Engineer: The target is a bacterial RelE/ParE family toxin from a type II toxin-antitoxin system: MSARVRITPEAEADIQEAYVWYQQARRGLGSQFLDVVQGTLSQVAGHPQAFAVVHGGIRRALLLRFPYGIFYVLDGEDVAVLGCFHARRDPTVWKVRGQRYTET

The starting binder is an antibody Fv, numbered sequentially along each chain: VH: QVQLKQSGPGLVQPSQSLSITCTVSGFSLRMANIHWVRQSPGKGLEWLGVIFNKGDKSYNTPFTSRLSINKDNSKSQVFFKMNSLQSNDTAIYYCARTFFYEISELDYWGQGTLVTVSA VL: DILLTQSPVILSVSPGERVSFSCRASQSVRSYLHWYQQRTNGSPRLLIKYATQLASGIPSRFSGSGSGTDFTLSINSVESEDIADYYCQQDYKSPITFGAGTKLELK

Predicted complex (target, then binder):
């Protein structure tokens, strides 16, 4: 059964920021980025436990062709997407988001 | 700032068509699904349909024969058209958005367009 | 279609009181139930998503609970700005459906 994916406001902002950056770099590149994000989210929905845990229950699904990862946690029957970051970004940012999500 | 601004006519004759344009700002239509919901005293809030970020559409069954939703991503506009209006179609019509991977938690709404179908 | 039944039709409370709004689904919607506020002459505003999660920018006095068929929206200390109609909505099954609403008024 496919899990329902919930997108946090912070993760939405991450995806929008990356989209704008790629679209400014070259017309059409932002749309390609979104297609890959959507495909990756579908893979996470279909196989929520298939991607490696990177810290404290947070899992990372790497995007094809773009140096970004989708960071998420399992939340009951659902998935909560915490962020979308460049693969080499300081892990403190998404670790804090994971901590805040579980402590709400 | 995320905004959805609606235009379109307020008074429509029976059997005529309704056209409303929803112009969005603060986000890309490629990042969102745009839903249409109407509100009337008789039926309350009623979901009409959605256009997805990729352009696919889904319409509530009673409206499939007379509802058309289209968009122009480059103009940030969504176009709502409904044919063959009757008096029971009098309502406030809203466009509302959700993030492209969500289903229908409608986090931002247009201001509404009051449509009155004369008797 | 999944019917959402809200009760009561009208709630009258004094400022500072706790109030609860009920929504019952005709079949299980699991946690796929959302709550909206609509002030006079305004558009609906998302308050609670997925039964329990506060939407962005919503004051902490609002909370949601429930799953399956029985859901509750609560305001733990009503303020004058909370005068509005409140609606539940499900997206577990197509078509998306809304409750008929509960009107909150202050005494």
């Amino acid at each position: 059964m496919s899990a329902r994916v919930r997108i946090t406001p912070e993760a939405e902002a991450d995806i929008q920021e990356a989209y704008v950056w790629y679209q400014q770099a070259r017309r059409g590149l932002g749309s390609q980025f979104l297609d890959v994000v959507q495909g990756t989210l579908s893979q996470v929905a279909g196989h929520p436990q298939a991607f490696a845990v990177v810290h404290g229950g947070i899992r990372r699904a790497l995007l094809l062709r773009f140096p970004y990862g989708i960071f998420y946690v399992l939340d009951g029957e659902d998935v909560a997407v915490l962020g979308c970051f460049h693969a080499r970004r300081d892990p403190t940012v998404w670790k804090v988001r994971g901590q805040r999500y579980t402590e709400t | 700032q995320v905004q959805l601004k609606q235009s379109g006519p307020g008074l429509v004759q029976p059997s005529q068509s309704l056209s409303i344009t929803c112009t969005v700002s603060g986000f890309s239509l490629r990042m969102a699904n745009i839903h249409w919901v109407r509100q009337s005293p008789g039926k309350g809030l009623e979901w009409l349909g959605v256009i997805f970020n990729k352009g696919d559409k889904s319409y509530n069954t009673p409206f499939t024969s007379r509802l058309s939703i289209n968009k122009d991503n480059s103009k940030s506009q969504v176009f709502f058209k409904m044919n063959s209006l009757q008096s029971n179609d009098t309502a406030i019509y809203y466009c509302a958005r959700t993030f492209f991977y969500e289903i229908s938690e409608l986090d931002y709404w247009g201001q509404g367009t009051l449509v009155t179908v004369s008797a | 279609d999944i019917l959402l039944t809200q009760s009561p039709v009208i709630l009258s409370v004094s400022p500072g009181e706790r109030v609860s709004f009920s929504c019952r689904a005709s079949q299980s919607v699991r946690s796929y139930l959302h709550w909206y506020q609509q002030r006079t002459n305004g558009s609906p505003r998302l308050l609670i998503k997925y039964a329990t999660q506060l939407a962005s920018g919503i004051p902490s006095r609002f909370s949601g609970s429930g799953s399956g068929t029985d859901f509750t929206l609560s305001i733990n200390s009503v303020e004058s700005e909370d005068i509005a109609d409140y609606y539940c909505q499900q997206d577990y099954k197509s078509p998306i459906t809304f409750g008929a609403g509960t009107k909150l008024e202050l005494k």

Where does it sit?

Analyst: It covers a helical face of the target, including E12, I15, Q16, Y19, L34 and Q38, and the neighboring strand from V5 to I7, flanked by R4, E77 and D78. All structures and effects here come from comparing computed interfaces, not from measurement. Each design is judged against the reference, the best so far.

Engineer: What about heavy-chain R30->T + heavy-chain K54->I + light-chain R30->Y? The heavy-chain residues graze the target, R30 at Y19, S31 and L34, and K54 at D35 and Q38. Light-chain R30 forms a salt bridge with target E77.

Analyst: Computed binding drops sharply, and the model finds no reliable placement. Removing positive charges near target acids may hurt, but the substitutions can't be separated.

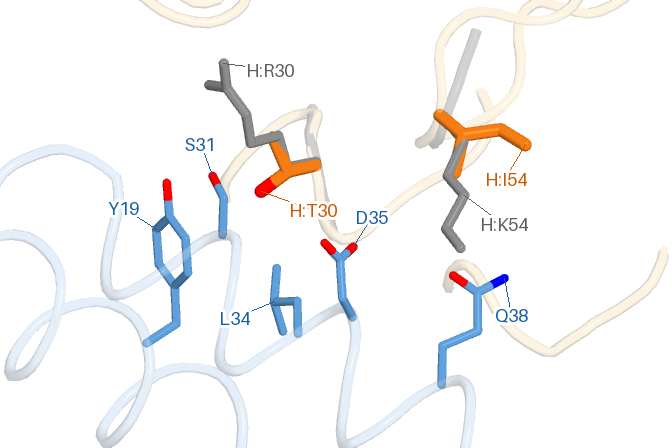
Heavy-chain R30->T + K54->I near target Y19, S31, L34, D35 and Q38, with old side chains gray, new ones orange and target residues blue. Here and below, any dashes link polar atoms that lie close in one sampled model; only those that persist from model to model count as bonds in the text.

Engineer: And heavy-chain F99->W + heavy-chain Y101->H + light-chain Y50->Q? F99 rests on target I7, E12 and I15. Y101 lies against V5, Q38 and L41 and hydrogen-bonds to S42, while Y50 leans on R6.

Analyst: This design is less likely to bind, by the model. W99 loses I15, H101 touches only I7, and heavy-chain E102 lets go of I7. Q50 adds a hydrogen bond to R6, which perhaps can't offset the rearranged CDR-H3 packing.

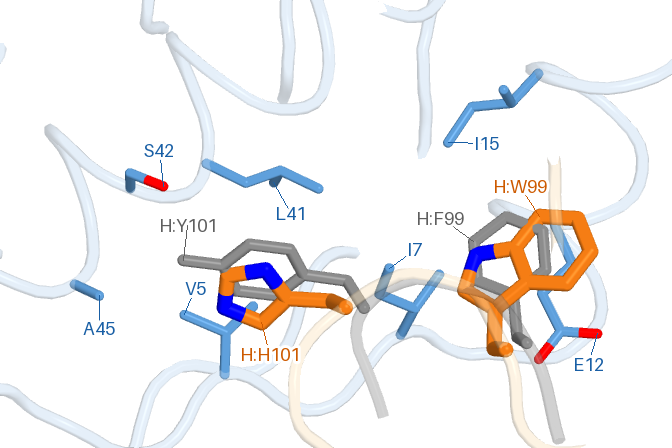
Heavy-chain Y101->H + F99->W among target V5, I7, E12, I15, L41 and S42.

Engineer: How does heavy-chain S28->R + light-chain Y50->D + light-chain S56->D fare? S28 touches target Y19, Y50 touches R6, and S56 has no lasting contact.

Analyst: It is predicted to bind more weakly. R28 still meets Y19, D56 stays clear, and D50 forms a salt bridge with R6. An aromatic face may suit that arginine better than an opposite charge, though the other substitutions could contribute.

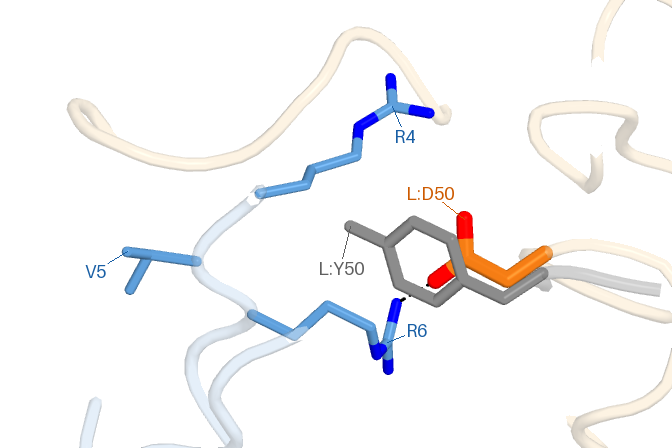
Light-chain Y50->D beside target R4, V5 and R6.

Engineer: Take heavy-chain R97->W + light-chain R30->L + light-chain H34->T. The arginines form salt bridges with target E12 and E77 respectively, and H34 makes no consistent contact.

Analyst: The combination is predicted to destabilize the complex severely, leaving no dependable pose. Hydrophobic side chains can't pair with those glutamates, which is a plausible but unisolated cause.

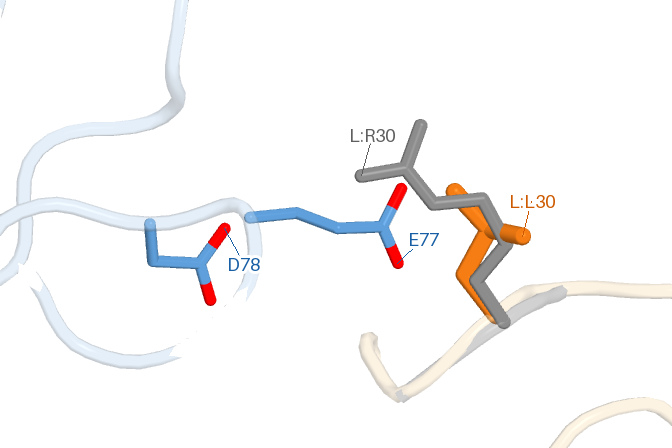
Light-chain R30->L, laid onto the reference pose, near target E77 and D78.

Engineer: What does heavy-chain R30->E do alone? The arginine only brushes target Y19, S31 and L34.

Analyst: Computed binding hardly moves. E30 hydrogen-bonds to Y19 and S31, while heavy-chain N53 loses its bond to Q38. Gain and loss may cancel, and the starting design stays the reference.

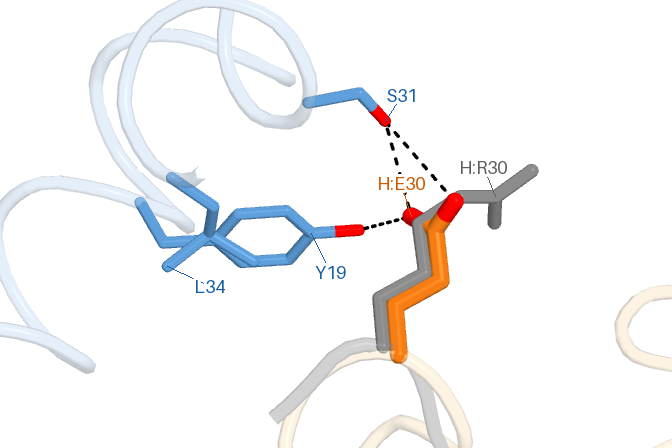
Heavy-chain R30->E beside target Y19, S31 and L34.

Engineer: And heavy-chain E102->S? The glutamate lies against target R6 and I7 and hydrogen-bonds to the I7 backbone.

Analyst: The design is about as likely to bind, by the model. Serine just grazes I7, and heavy-chain S28 comes off Y19. The glutamate's contacts seem to contribute little.

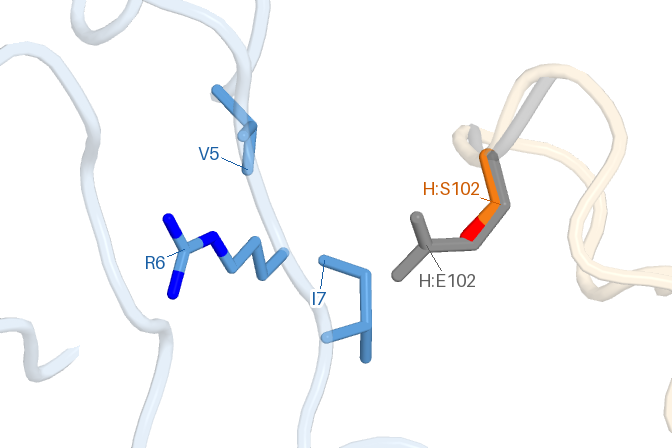
Heavy-chain E102->S beside target V5, R6 and I7.

Engineer: What about light-chain Y50->Q by itself, replacing the ring against target R6?

Analyst: Computed binding falls steeply, with no trustworthy pose. Aromatic rings stack well against arginine, so losing that surface probably matters. The contacts don't explain why the earlier combination containing Q50 suffers less.

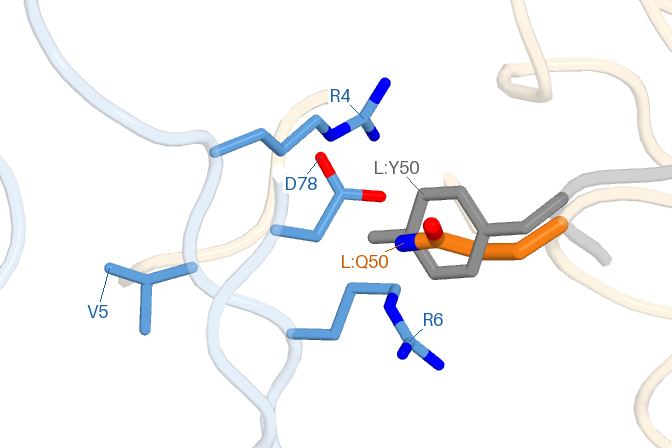
Light-chain Y50->Q near target R4, V5, R6 and D78.

Engineer: How about light-chain Y32->W? Tyrosine sits against target R4 and hydrogen-bonds to D78.

Analyst: Predicted binding is essentially unchanged. Tryptophan contacts both residues without the hydrogen bond, and some heavy-chain contacts with Y19, Q38 and S42 slip. Either ring apparently provides enough surface, and Y32 stays.

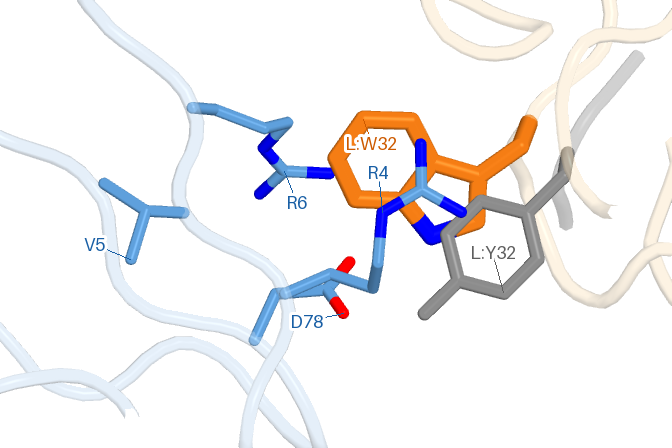
Light-chain Y32->W near target R4, V5, R6 and D78.

Engineer: Consider heavy-chain S28->P + M31->L + S104->D. S28 touches target Y19, M31 lies across I15, Q16, Y19 and L34, and S104 has no regular partner.

Analyst: This is predicted to stabilize the complex, so it becomes the reference. P28 reaches Q16 as well as Y19, and L31 keeps methionine's contacts except I15. D104 forms a salt bridge with R4, which heavy-chain I103 no longer touches. Proline may stiffen CDR-H1 and aspartate complements the arginine, but the credit belongs to the set.

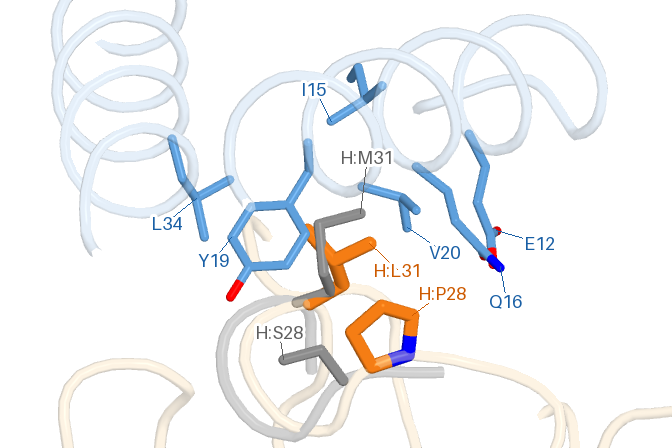
Heavy-chain M31->L + S28->P against target I15, Q16, Y19 and L34.

Engineer: From there, what does heavy-chain F99->M do? The ring nestles against target I7, E12 and I15.

Analyst: The design is much less likely to bind, by the model, and has no convincing pose. Methionine is hydrophobic too, so the patch probably needs phenylalanine's flat, rigid shape. That would also fit the bulkier tryptophan losing I15.

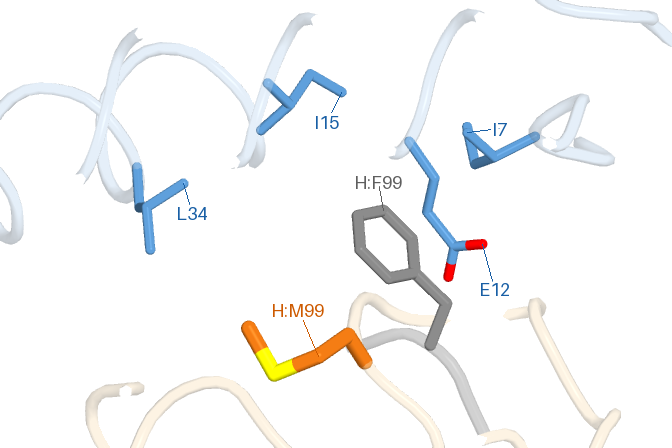
Heavy-chain F99->M among target I7, E12, I15 and L34.

Engineer: And heavy-chain F27->Y + heavy-chain R97->K + light-chain Y50->W? F27 skims target Q16, R97 pairs with E12, and Y50 rests on R6.

Analyst: It is predicted to bind far more weakly. The antibody shifts, with Y27 meeting L34 and W50 spreading over R6, I7 and T8. K97 doesn't hold E12, and heavy-chain P28 and L31 leave Q16. These chemically conservative substitutions may together disturb the fit, though none can be singled out.

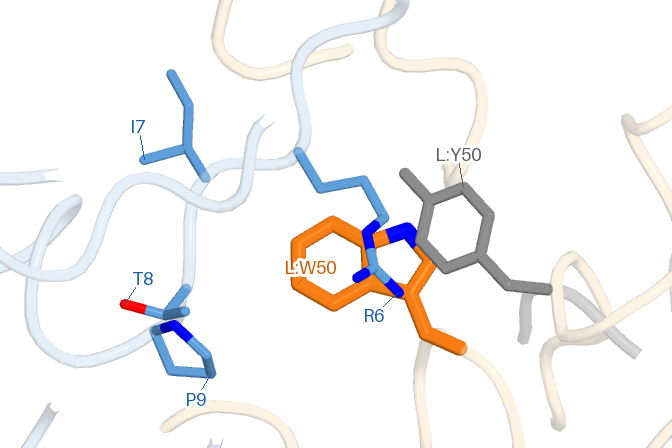
Light-chain Y50->W beside target R6, I7, T8 and P9.

Engineer: What does heavy-chain R30->E do in this reference, where the arginine lies against target Y19 and L34?

Analyst: Computed binding goes up, and E30 joins the reference. It hydrogen-bonds to Y19 and S31 while touching L34. The heavy-chain G26 backbone also bonds to Q16, and light-chain S31 to R6. Carboxylates accept hydrogen bonds well from hydroxyls, but E30 forms the same bonds in the starting background without a gain. The difference may be that heavy-chain N53 gives up nothing here.

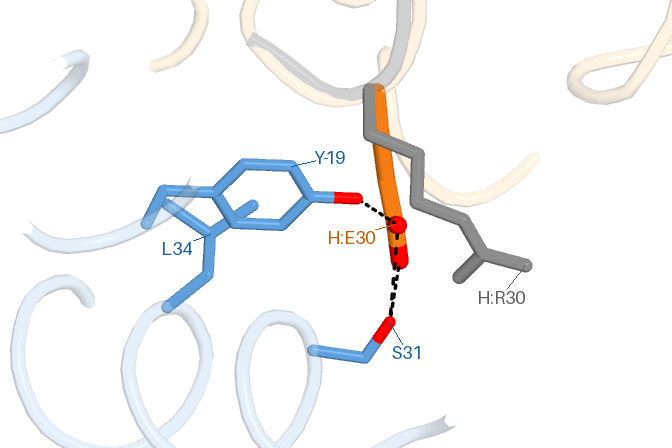
Heavy-chain R30->E near target Y19, S31 and L34.

Engineer: How does heavy-chain Y101->L fare? Tyrosine contacts target V5, Q38 and L41 and hydrogen-bonds to S42.

Analyst: It is predicted to destabilize the complex. Leucine keeps V5 and L41 and adds I7, but loses Q38 and S42. Its branched shape may sit awkwardly here.

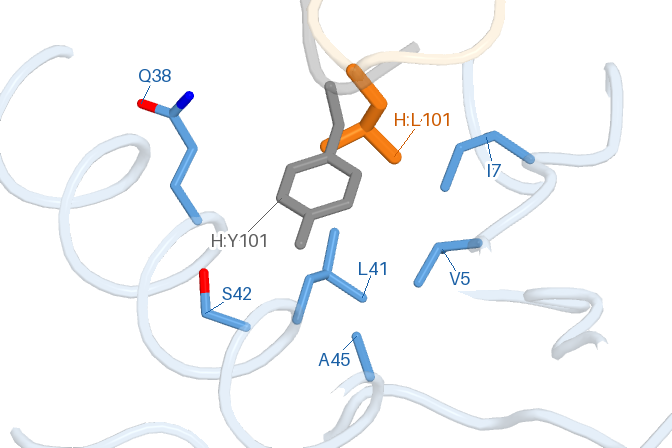
Heavy-chain Y101->L among target V5, I7, Q38, L41 and S42.

Engineer: What about heavy-chain L31->H + heavy-chain E102->Y + light-chain S31->Y? L31 covers target Q16, Y19 and L34. E102 touches R6 and I7 and bonds to the I7 backbone, and light-chain S31 hydrogen-bonds to R6.

Analyst: Computed binding plunges, and no credible pose emerges. Each substitution introduces a ring at a contact position, so crowding is possible, but its source is unclear.

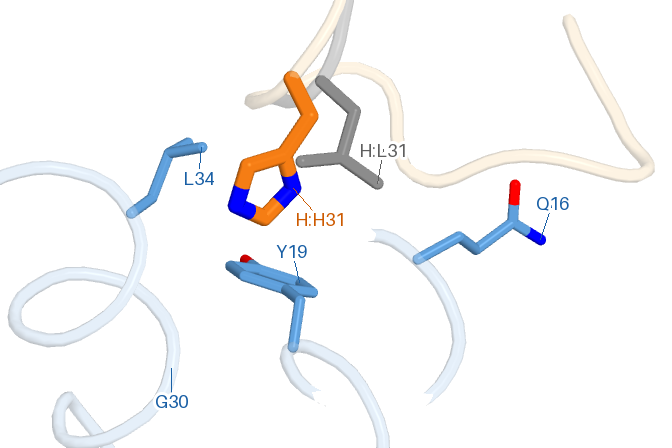
Heavy-chain L31->H, laid onto the reference pose, near target Q16, Y19, G30 and L34.

Engineer: And heavy-chain E102->D, shortening the side chain that meets target R6 and I7?

Analyst: The model sees no real change in the likelihood of binding. Aspartate makes only glancing contact with V5. As with serine, giving up glutamate's reach seems to cost little, and E102 stays.

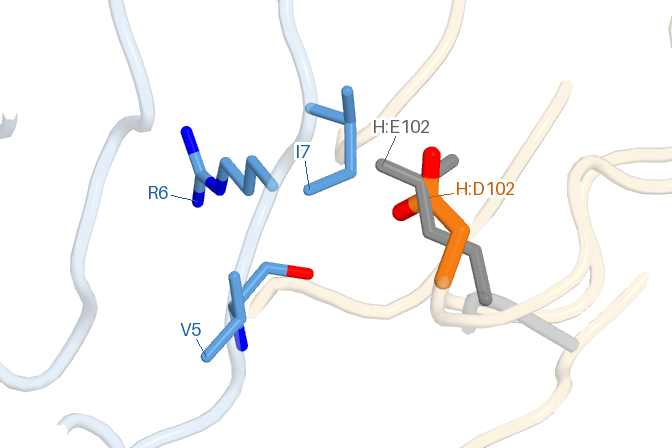
Heavy-chain E102->D near target V5, R6 and I7.

Engineer: What does light-chain D91->S do? The aspartate forms a salt bridge with target R4.

Analyst: The design is predicted to bind more tightly and becomes the reference. Position 91 now holds R4 through a backbone hydrogen bond. Heavy-chain F100 gains I15 and L41, while heavy-chain Y101 trades a hydrogen bond to S42 for packing. With heavy-chain D104 already pairing with R4, another acid may be redundant, and removing it may let CDR-H3 settle.

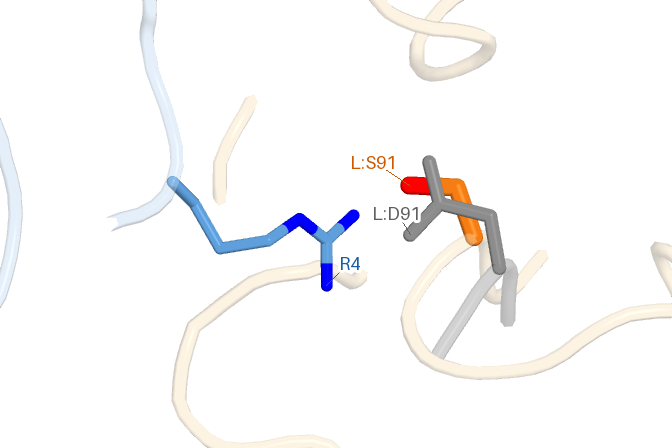
Light-chain D91->S beside target R4.

Engineer: How about heavy-chain Y101->G? The ring now contacts target V5, Q38, L41 and S42 and hydrogen-bonds to the S42 backbone.

Analyst: Computed binding stays about level, so tyrosine remains. Glycine has no stable contact, and heavy-chain E102 leaves V5. However, heavy-chain F100 gains I7, and heavy-chain E105 moves away from the like-charged E12. A more flexible loop may compensate in ways leucine can't, though the references differ and the contacts don't fully explain it.

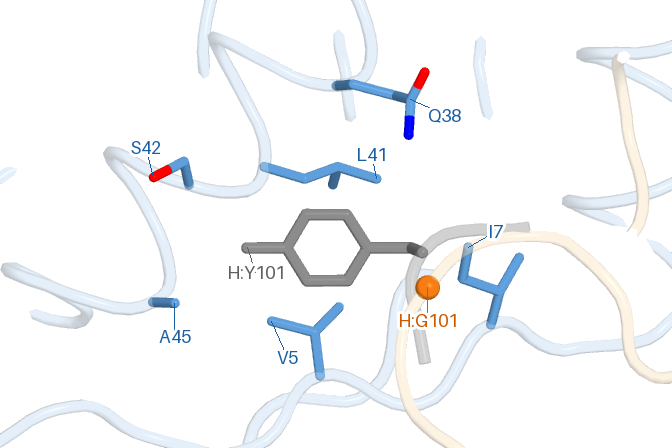
Heavy-chain Y101->G among target V5, I7, Q38, L41 and S42.

Engineer: And heavy-chain E102->Y alone? Here glutamate touches target V5 and hydrogen-bonds to its backbone.

Analyst: Predicted binding is much weaker. Tyrosine lies against R6 and I7 and hydrogen-bonds to E12, but heavy-chain F100 loses I15 and L41, and heavy-chain N53 loses Q38. Since serine and aspartate are tolerated, the ring's bulk probably pushes the loop out of place.

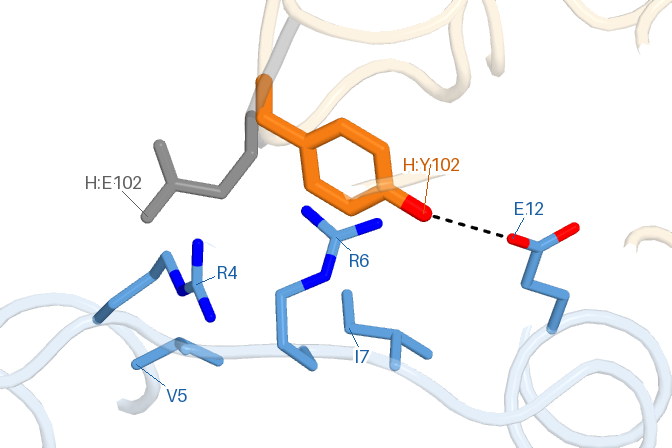
Heavy-chain E102->Y among target R4, V5, R6, I7 and E12.

Engineer: Which design comes out best overall?

Analyst: The one with heavy-chain S28->P + R30->E + M31->L + S104->D, together with light-chain D91->S. Its modelled interface is confident, and it is far more likely to bind than the starting design, by the model.

Its sequence is: VH: QVQLKQSGPGLVQPSQSLSITCTVSGFPLELANIHWVRQSPGKGLEWLGVIFNKGDKSYNTPFTSRLSINKDNSKSQVFFKMNSLQSNDTAIYYCARTFFYEIDELDYWGQGTLVTVSA VL: DILLTQSPVILSVSPGERVSFSCRASQSVRSYLHWYQQRTNGSPRLLIKYATQLASGIPSRFSGSGSGTDFTLSINSVESEDIADYYCQQSYKSPITFGAGTKLELK

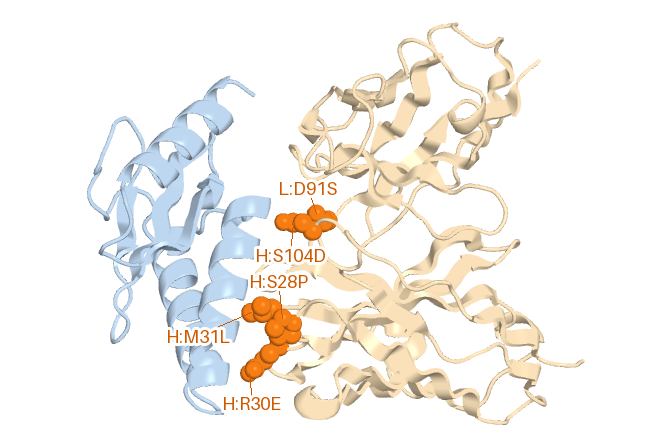
The whole final complex, with the target pale blue, the binder pale orange and side chains that differ from the start as orange spheres.

Engineer: So what does this target want from a binder?

Analyst: The predictions favor phenylalanine at heavy-chain 99 against target I7 and I15, and tyrosine at light-chain 50 against R6. Those have the clearest support from single substitutions. Heavy-chain F100 extends the hydrophobic contact to L34 and L41. Around target Y19, the favored heavy-chain arrangement is compact, nonpolar P28 and L31, with E30 accepting hydrogen bonds.

Target R4 appears best served by an acid at heavy-chain 104, a small neutral residue at light-chain 91 and a ring at light-chain 32. Arginines at heavy-chain 97 and light-chain 30 face target E12 and the E77 and D78 patch. They look worth keeping, although they change only in combinations.

Heavy-chain 102 tolerates small polar or acidic side chains, and heavy-chain 101 accepts tyrosine or glycine. The predictions argue against a bulky ring at heavy-chain 102, leucine at heavy-chain 101, and trading the rings at heavy-chain 99 or light-chain 50 for flexible side chains.